# A nanobody against the Ras-associating domain of RASSF7

The starting design is a 123-residue nanobody that sits against a strand and a helix of its target, the Ras-associating domain of human Ras association domain-containing protein 7 (RASSF7). All structures and binding effects described here are computed, not measured in a laboratory.

Target sequence: AAMELKVWVDGIQRVVCGVSEQTTCQEVVIALAQAIGQTGRFVLVQRLREKERQLLPQECPVGAQATCGQFASDVQFVLRRTGP

Starting nanobody: DVQLVESGGGLVQPGGSLRLSCVASGFSIGSNLMGWVRQAPGKGLEWVSDINPGGTINYADSVKGRFAISRDNAKNTLYLQMNRLKPEDTAVYYCARHSGYISSTGLHIIDIAGQGTQVTVSS

Predicted structure:
Amino acid sequence: AAMELKVWVDGIQRVVCGVSEQTTCQEVVIALAQAIGQTGRFVLVQRLREKERQLLPQECPVGAQATCGQFASDVQFVLRRTGP
Amino acid sequence: DVQLVESGGGLVQPGGSLRLSCVASGFSIGSNLMGWVRQAPGKGLEWVSDINPGGTINYADSVKGRFAISRDNAKNTLYLQMNRLKPEDTAVYYCARHSGYISSTGLHIIDIAGQGTQVTVSS
């Protein structure tokens, strides 16, 4: 089933359509980087309140969000550049 | 100051037709990848169709042959003609500006969407 993921990119929230429980962070990062026309190294960061966790490329953001339990709806994802 | 406003939704019987419109302001639809996504009750967003600045059109398999996307760049308006509607087409339909599509992943990136228009297909 199709799902969506909201990711902050340079202060603008973008919606990633077509996400599933099997979609990896690497796939999301590639799609977002290409969509914004930027080259370089990027990671997906999960923010919950003031805490951040850098997600591994093979992690699935849907599953990572779900592990936050009752706070899952407060989770934000951010695309962050880590290198050229 | 960027806005998309959809209209044309309604209640229709199976087999019927509807035409959706989307008026854009603050940017030119002809210079952007524009499209339609939909959200059925209790489901996530599903990509339906898009048209790029060059006029290349793509459709989700579930709507091919039944839906037709078009645009009028002079009126800054995007259209979706929906024919032979089925109950499974019931959804809120959103006009969207896409910033990308990656065929290897099937992911579509939406940077702006309207408030949506309800389409209900029911006897």

Residues are numbered sequentially along each chain, not by an antibody scheme. Binder His108 and Ile110 form backbone hydrogen bonds with Cys17 and Val15 of the target strand, while binder Leu107 and Ile109 cover a largely hydrophobic surface spanning strand and helix. Binder Ser99 hydrogen-bonds to target Arg14, and binder Gly44 and Leu45 meet target Ala2 and Glu4.

## 1. I109Y and I110V

Binder Ile109 nestles among target Arg14, Val16, Ala31, Leu32 and Ala35, and binder Ile110 pairs with target Val15. What happens to binding in the I109Y, I110V mutant?

It is predicted to fall sharply, so the starting design stays. The mutant cannot be placed reliably on the target. Tyrosine may be too bulky here, but either mutation could be responsible.

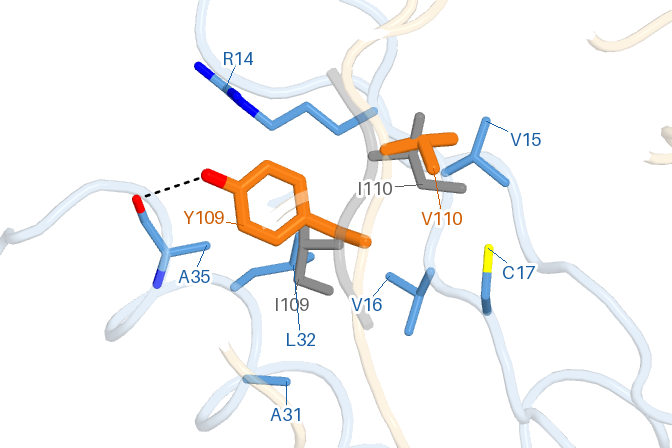
I109Y and I110V near target Arg14, Val15, Val16 and Leu32, with old side chains gray, new ones orange and target residues blue. The close-ups each come from a single predicted structure, whose polar contacts are dashed; the text goes by what most predictions agree on, which may be fewer bonds.

## 2. I102T

Binder Ile102 rests against Ala31 and Gln34 of the target helix. Does the I102T mutant still hold onto the target as well as before?

Yes, and the prediction is even better, making it the running best. Thr102 has no lasting contact with the target, so its contacts do not explain the gain. A smaller, more polar residue may let the loop settle more comfortably.

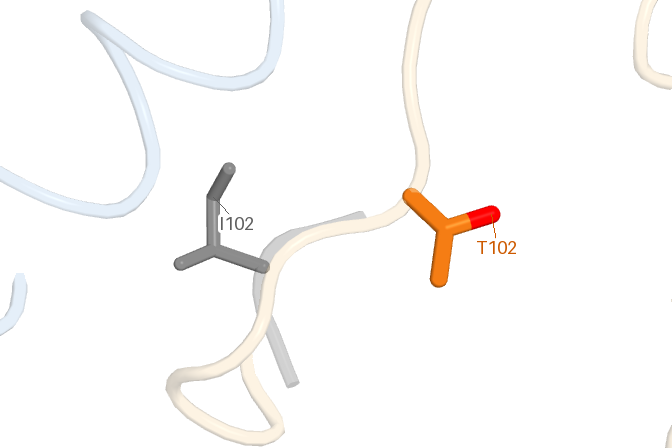
I102T, with the old binder laid onto the new pose.

## 3. I110V

Binder Ile110, whose backbone bonds to target Val15, now changes alone. In terms of binding, is I110V an improvement or a regression over the running best?

A large predicted regression, and it is dropped. No dependable binding arrangement emerges. Valine could make the same backbone bond, so isoleucine's extra carbon may help support the loop's shape.

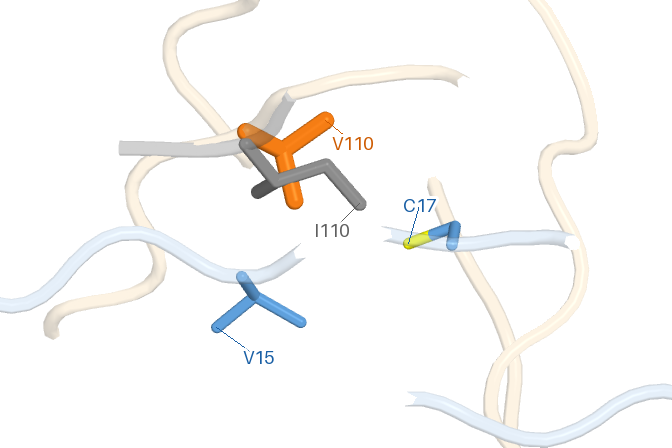
I110V beside target Val15 and Cys17.

## 4. S31N and T105L

Binder Ser31 has no regular target partner, while binder Thr105 touches target Glu27 and Ile30. What happens to binding with S31N and T105L?

It is expected to stay put, and the pair is not kept. Leu105 touches only target Glu27. Binder Leu45 gains a backbone hydrogen bond to target Glu4, while binder Ser103 lets go of target Ala31 and Gln34. Such shifts may cancel out.

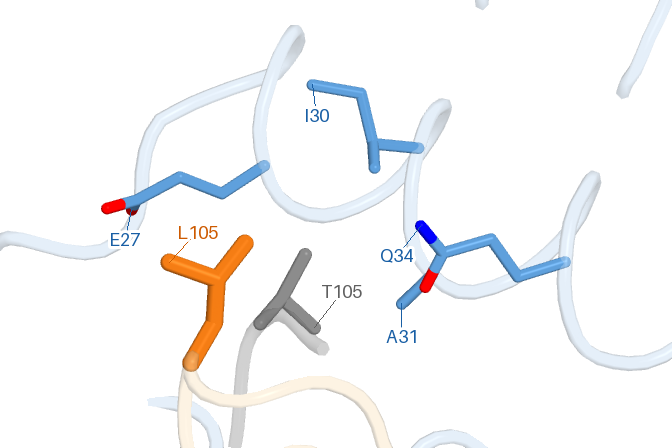
T105L beside target Glu27, Ile30, Ala31 and Gln34.

## 5. I29V and T105L

Binder Thr105 lies against target Glu27 and Ile30, and binder Ile29 is outside the interface. Does the I29V, T105L mutant hold on as well as the running best?

Yes, slightly better by prediction, and both mutations carry forward. Leu105 again touches target Glu27, with the same gain at binder Leu45 and losses at binder Ser103. Val29 stays off the target, and neither mutation can claim the small benefit alone.

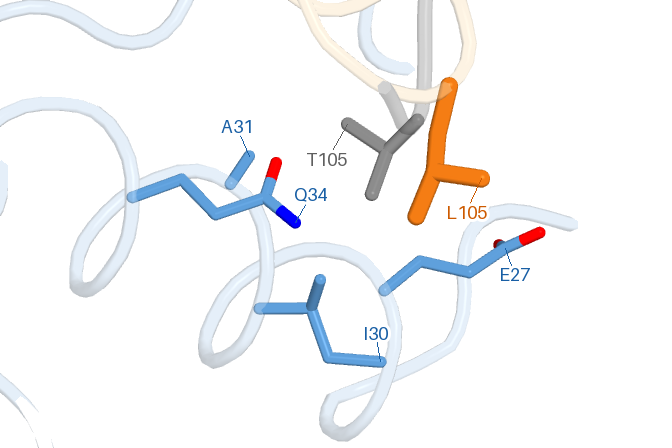
T105L with target Glu27, Ile30, Ala31 and Gln34.

## 6. S104N

Binder Ser104 makes no consistent contact with the target. Is S104N an improvement or a regression?

Neither: modelled binding is on par, and serine stays. Asn104 grazes target Gln34, and binder Tyr101 picks up contacts around the end of the target helix, apparently too peripheral to matter.

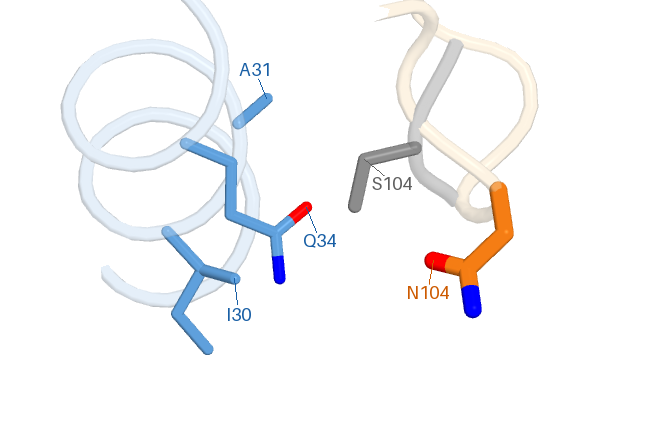
S104N near target Ile30, Ala31 and Gln34.

## 7. L105H

Binder Leu105 leans on target Glu27. What happens to binding in the L105H mutant?

It is predicted to go down, so leucine stays. His105 keeps the contact and adds a hydrogen bond to that glutamate, but binder Leu107 loses touch with target Gly18. The new bond may not repay the cost of taking polar groups out of water.

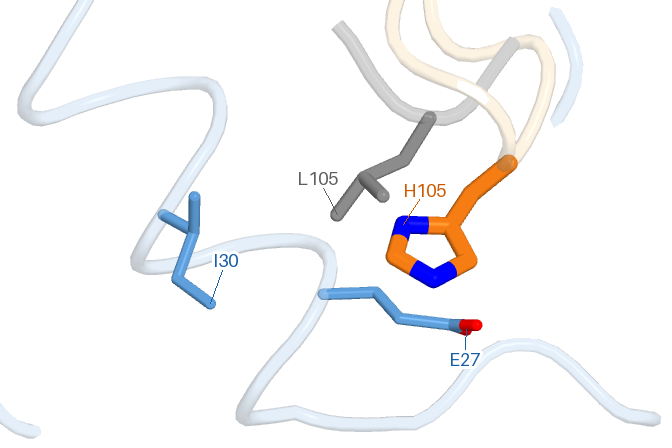
L105H beside target Glu27 and Ile30.

## 8. S104M

Binder Ser104 still lacks a firm target partner. Does the S104M mutant hold on as well as before?

No, it is computed to hold slightly less well and is set aside. Met104 only brushes target Gln34, so the long, flexible side chain probably buries too little surface to help.

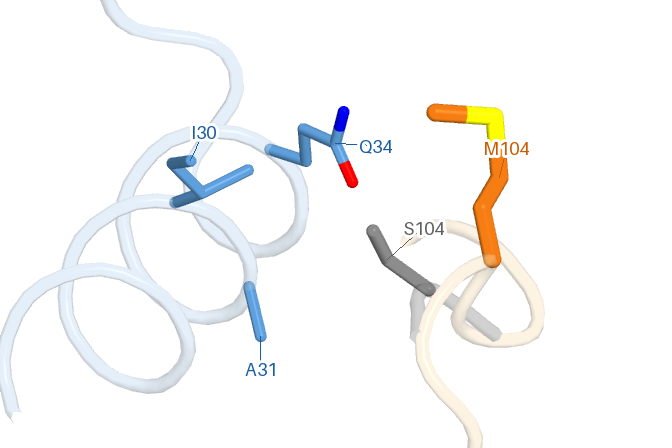
S104M near target Ile30, Ala31 and Gln34.

## 9. S31N and I57A

Binder Ser31 and Ile57 both lie outside the interface. Is the S31N, I57A mutant an improvement or a regression?

Neither: it is predicted to perform on par and is not adopted. Binder Leu45 gains a contact with target Cys17, but neither new residue engages the target, which may be why little changes.

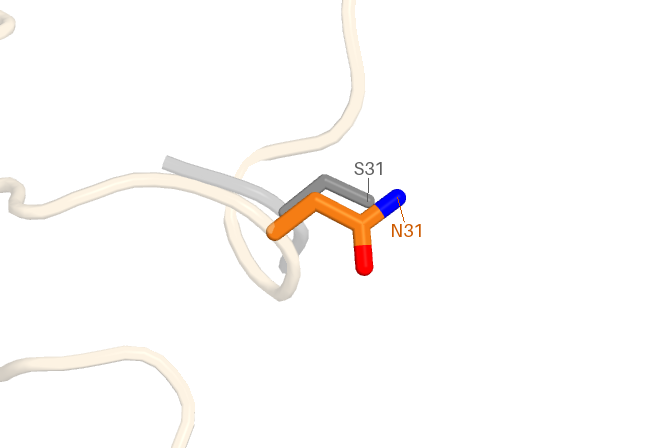
Close-up of the binder's S31N mutation.

## 10. S28T

Binder Ser28 has no sustained target contact. What happens to binding with S28T?

It is expected to stay level, and the running best stands. Binder Ser103 now touches target Ala31, but Thr28 remains off the interface, where so conservative a change is probably easy to absorb.

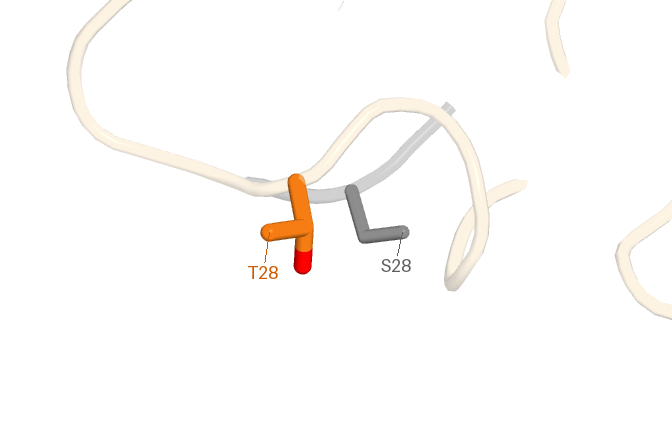
Close-up of the binder's S28T mutation.

## 11. H108I

Binder His108 pairs backbone to backbone with target Cys17. Does the H108I mutant hold on as well as before?

No, its predicted hold is far weaker, and histidine stays. Ile108 keeps the backbone bond and even adds packing against that cysteine, so the contacts do not explain the drop. Histidine's shape or polarity may stabilize the loop.

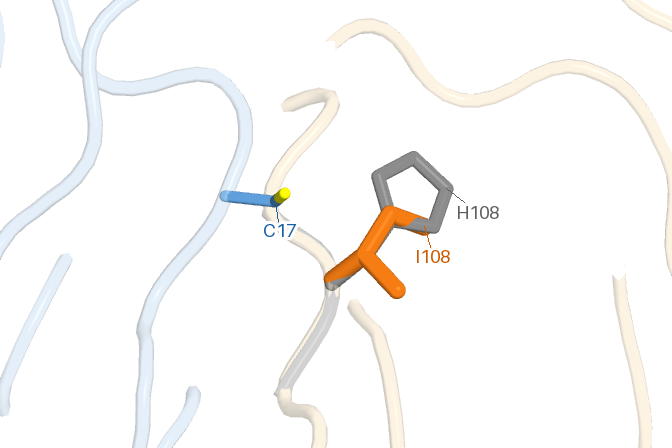
H108I beside target Cys17.

## 12. S28T and Y101S

Neither binder Ser28 nor Tyr101 reliably touches the target. Do S28T and Y101S together bring an improvement or a regression?

Neither: computed binding is on par, and the pair is left behind. The new residues also stay clear of the target, suggesting that the ring at binder position 101 contributes little.

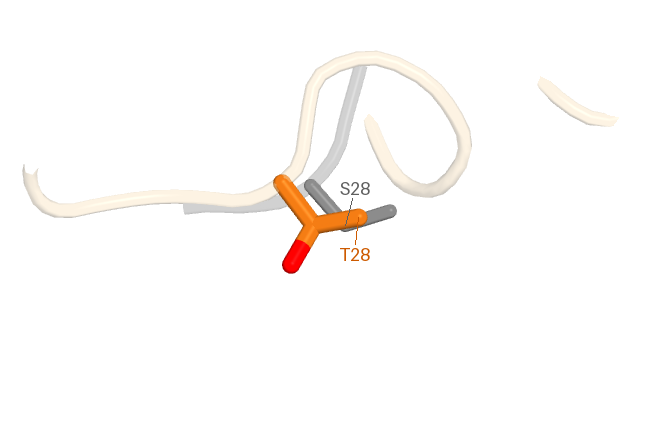
Close-up of S28T in the binder.

## 13. S103G and L105G

Binder Ser103 has no stable target contact, while binder Leu105 meets target Glu27. What happens to binding with S103G and L105G?

It is predicted to stay about the same, and neither glycine is kept. Neither touches the target consistently, and binder Leu45 shifts from target Glu4 to Cys17. The leucine contact at binder position 105 appears dispensable, at least in this pairing.

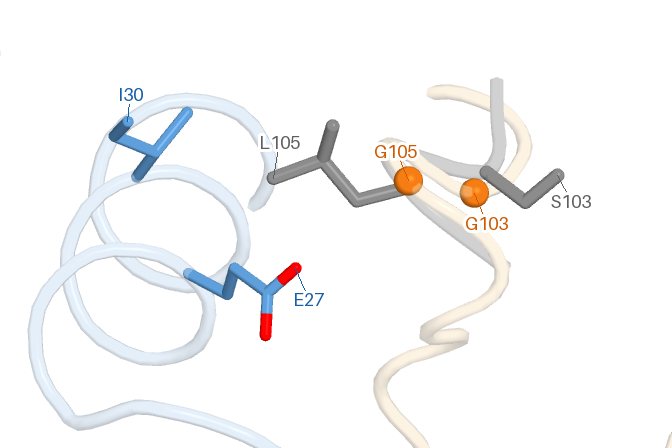
L105G and S103G near target Glu27 and Ile30.

## 14. S104Y

Binder Ser104 sits near the target helix without engaging it. Does the S104Y mutant hold on as well as the running best?

Yes, and it is predicted to hold better, becoming the running best. Tyr104 lies against target Glu27, Ile30 and Ala31. Its broad, rigid ring probably covers helix surface that serine, asparagine and methionine leave unused.

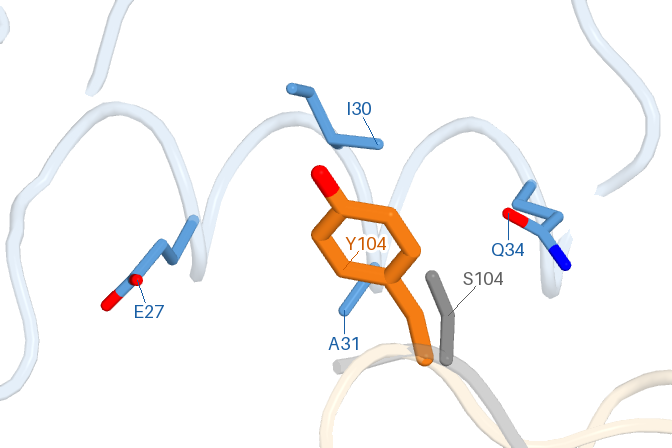
S104Y beside target Glu27, Ile30, Ala31 and Gln34.

## 15. Y101S

Binder Tyr101 has no persistent target partner. Is Y101S alone an improvement or a regression?

Neither: modelled binding is comparable, and tyrosine stays. Ser101 finds no partner either. An aromatic ring in this loop seems to help only where it is well placed.

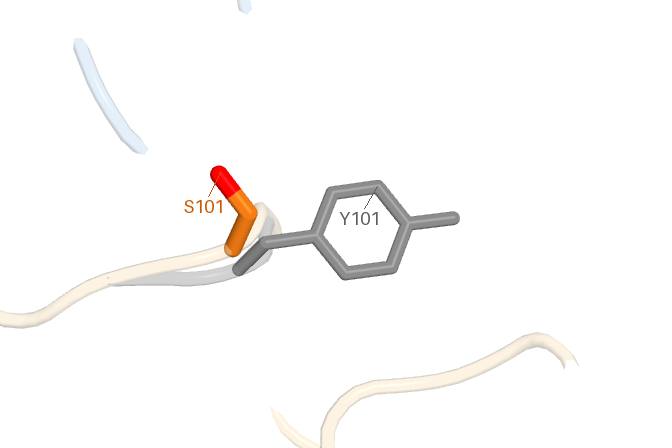
Close-up of the binder's Y101S mutation.

## 16. I57A and S103R

Binder Ile57 is off the interface, and binder Ser103 now skims target Gln34. What happens to binding with I57A and S103R?

It is expected to go down, and both are discarded. Neither new residue engages the target, and binder Gly44 and Leu45 lose their hydrogen bonds to target Ala2 and Glu4. Bulky arginine may shift the nanobody, since I57A is tolerated in mutant 9, but S103R is not tested alone.

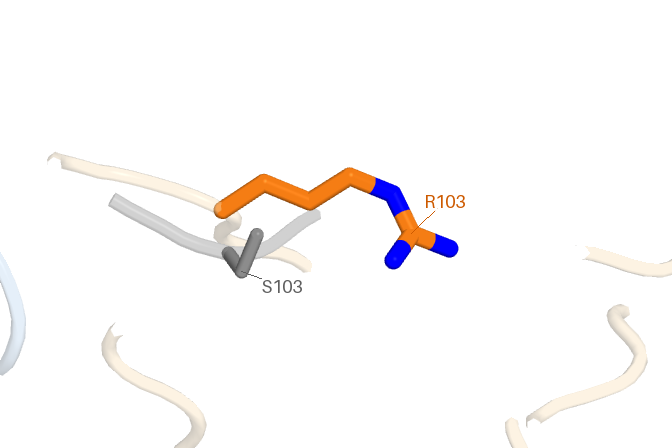
Close-up of the binder's S103R mutation.

## 17. G106I and H108I

Binder Gly106 lightly contacts target Cys17 and Gly18, and binder His108 bonds to the backbone of that cysteine. Does the G106I, H108I mutant hold on as well as before?

No, it is predicted to hold far less well and is rejected. No trustworthy bound structure emerges. H108I is already very damaging alone, so any added cost of replacing the flexible glycine is unknown.

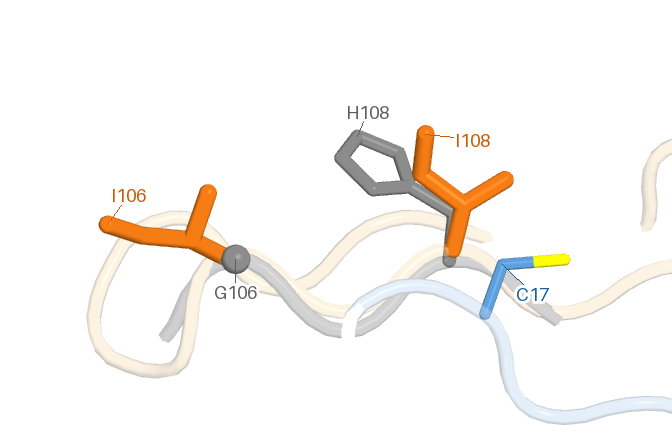
H108I and G106I beside target Cys17.

## The resulting design

The overall best is mutant 14, which carries I29V, I102T, S104Y and T105L. It is predicted to bind far better than the starting design, and its interface is modelled with confidence.

Final nanobody: DVQLVESGGGLVQPGGSLRLSCVASGFSVGSNLMGWVRQAPGKGLEWVSDINPGGTINYADSVKGRFAISRDNAKNTLYLQMNRLKPEDTAVYYCARHSGYTSYLGLHIIDIAGQGTQVTVSS

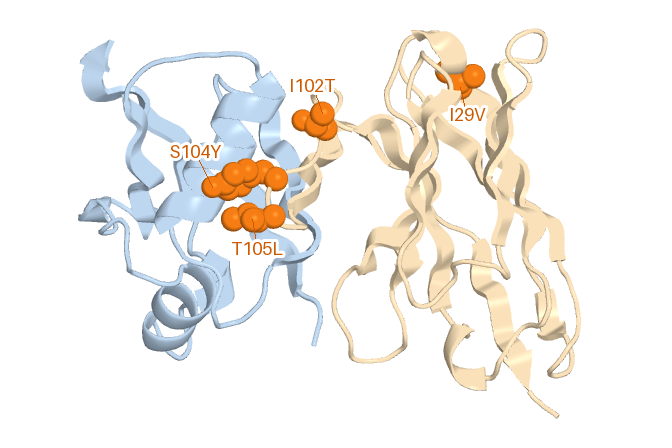
The whole final complex, with the target pale blue, the binder pale orange and side chains that differ from the start as orange spheres.

## What this target wants from a binder

The predictions favor a loop that pairs with the target strand at Val15 and Cys17 and lays aliphatic side chains, binder Leu107 and Ile109, between strand and helix. Binder Gly44, Leu45 and Ser99 add flanking hydrogen bonds. Near the target helix, the predictions favor tyrosine at binder position 104 and the smaller, polar threonine over isoleucine at 102. Binder positions 28 and 101 tolerate the substitutions tried.

The predictions also favor keeping binder His108 and Ile110, whose side chains matter even though their hydrogen bonds to the target use the backbone. Every mutant altering binder positions 108 to 110 fares far worse. Histidine at binder position 105, the I57A and S103R pair and, mildly, methionine at 104 are also disfavored. An added contact or hydrogen bond does not by itself mean stronger predicted binding.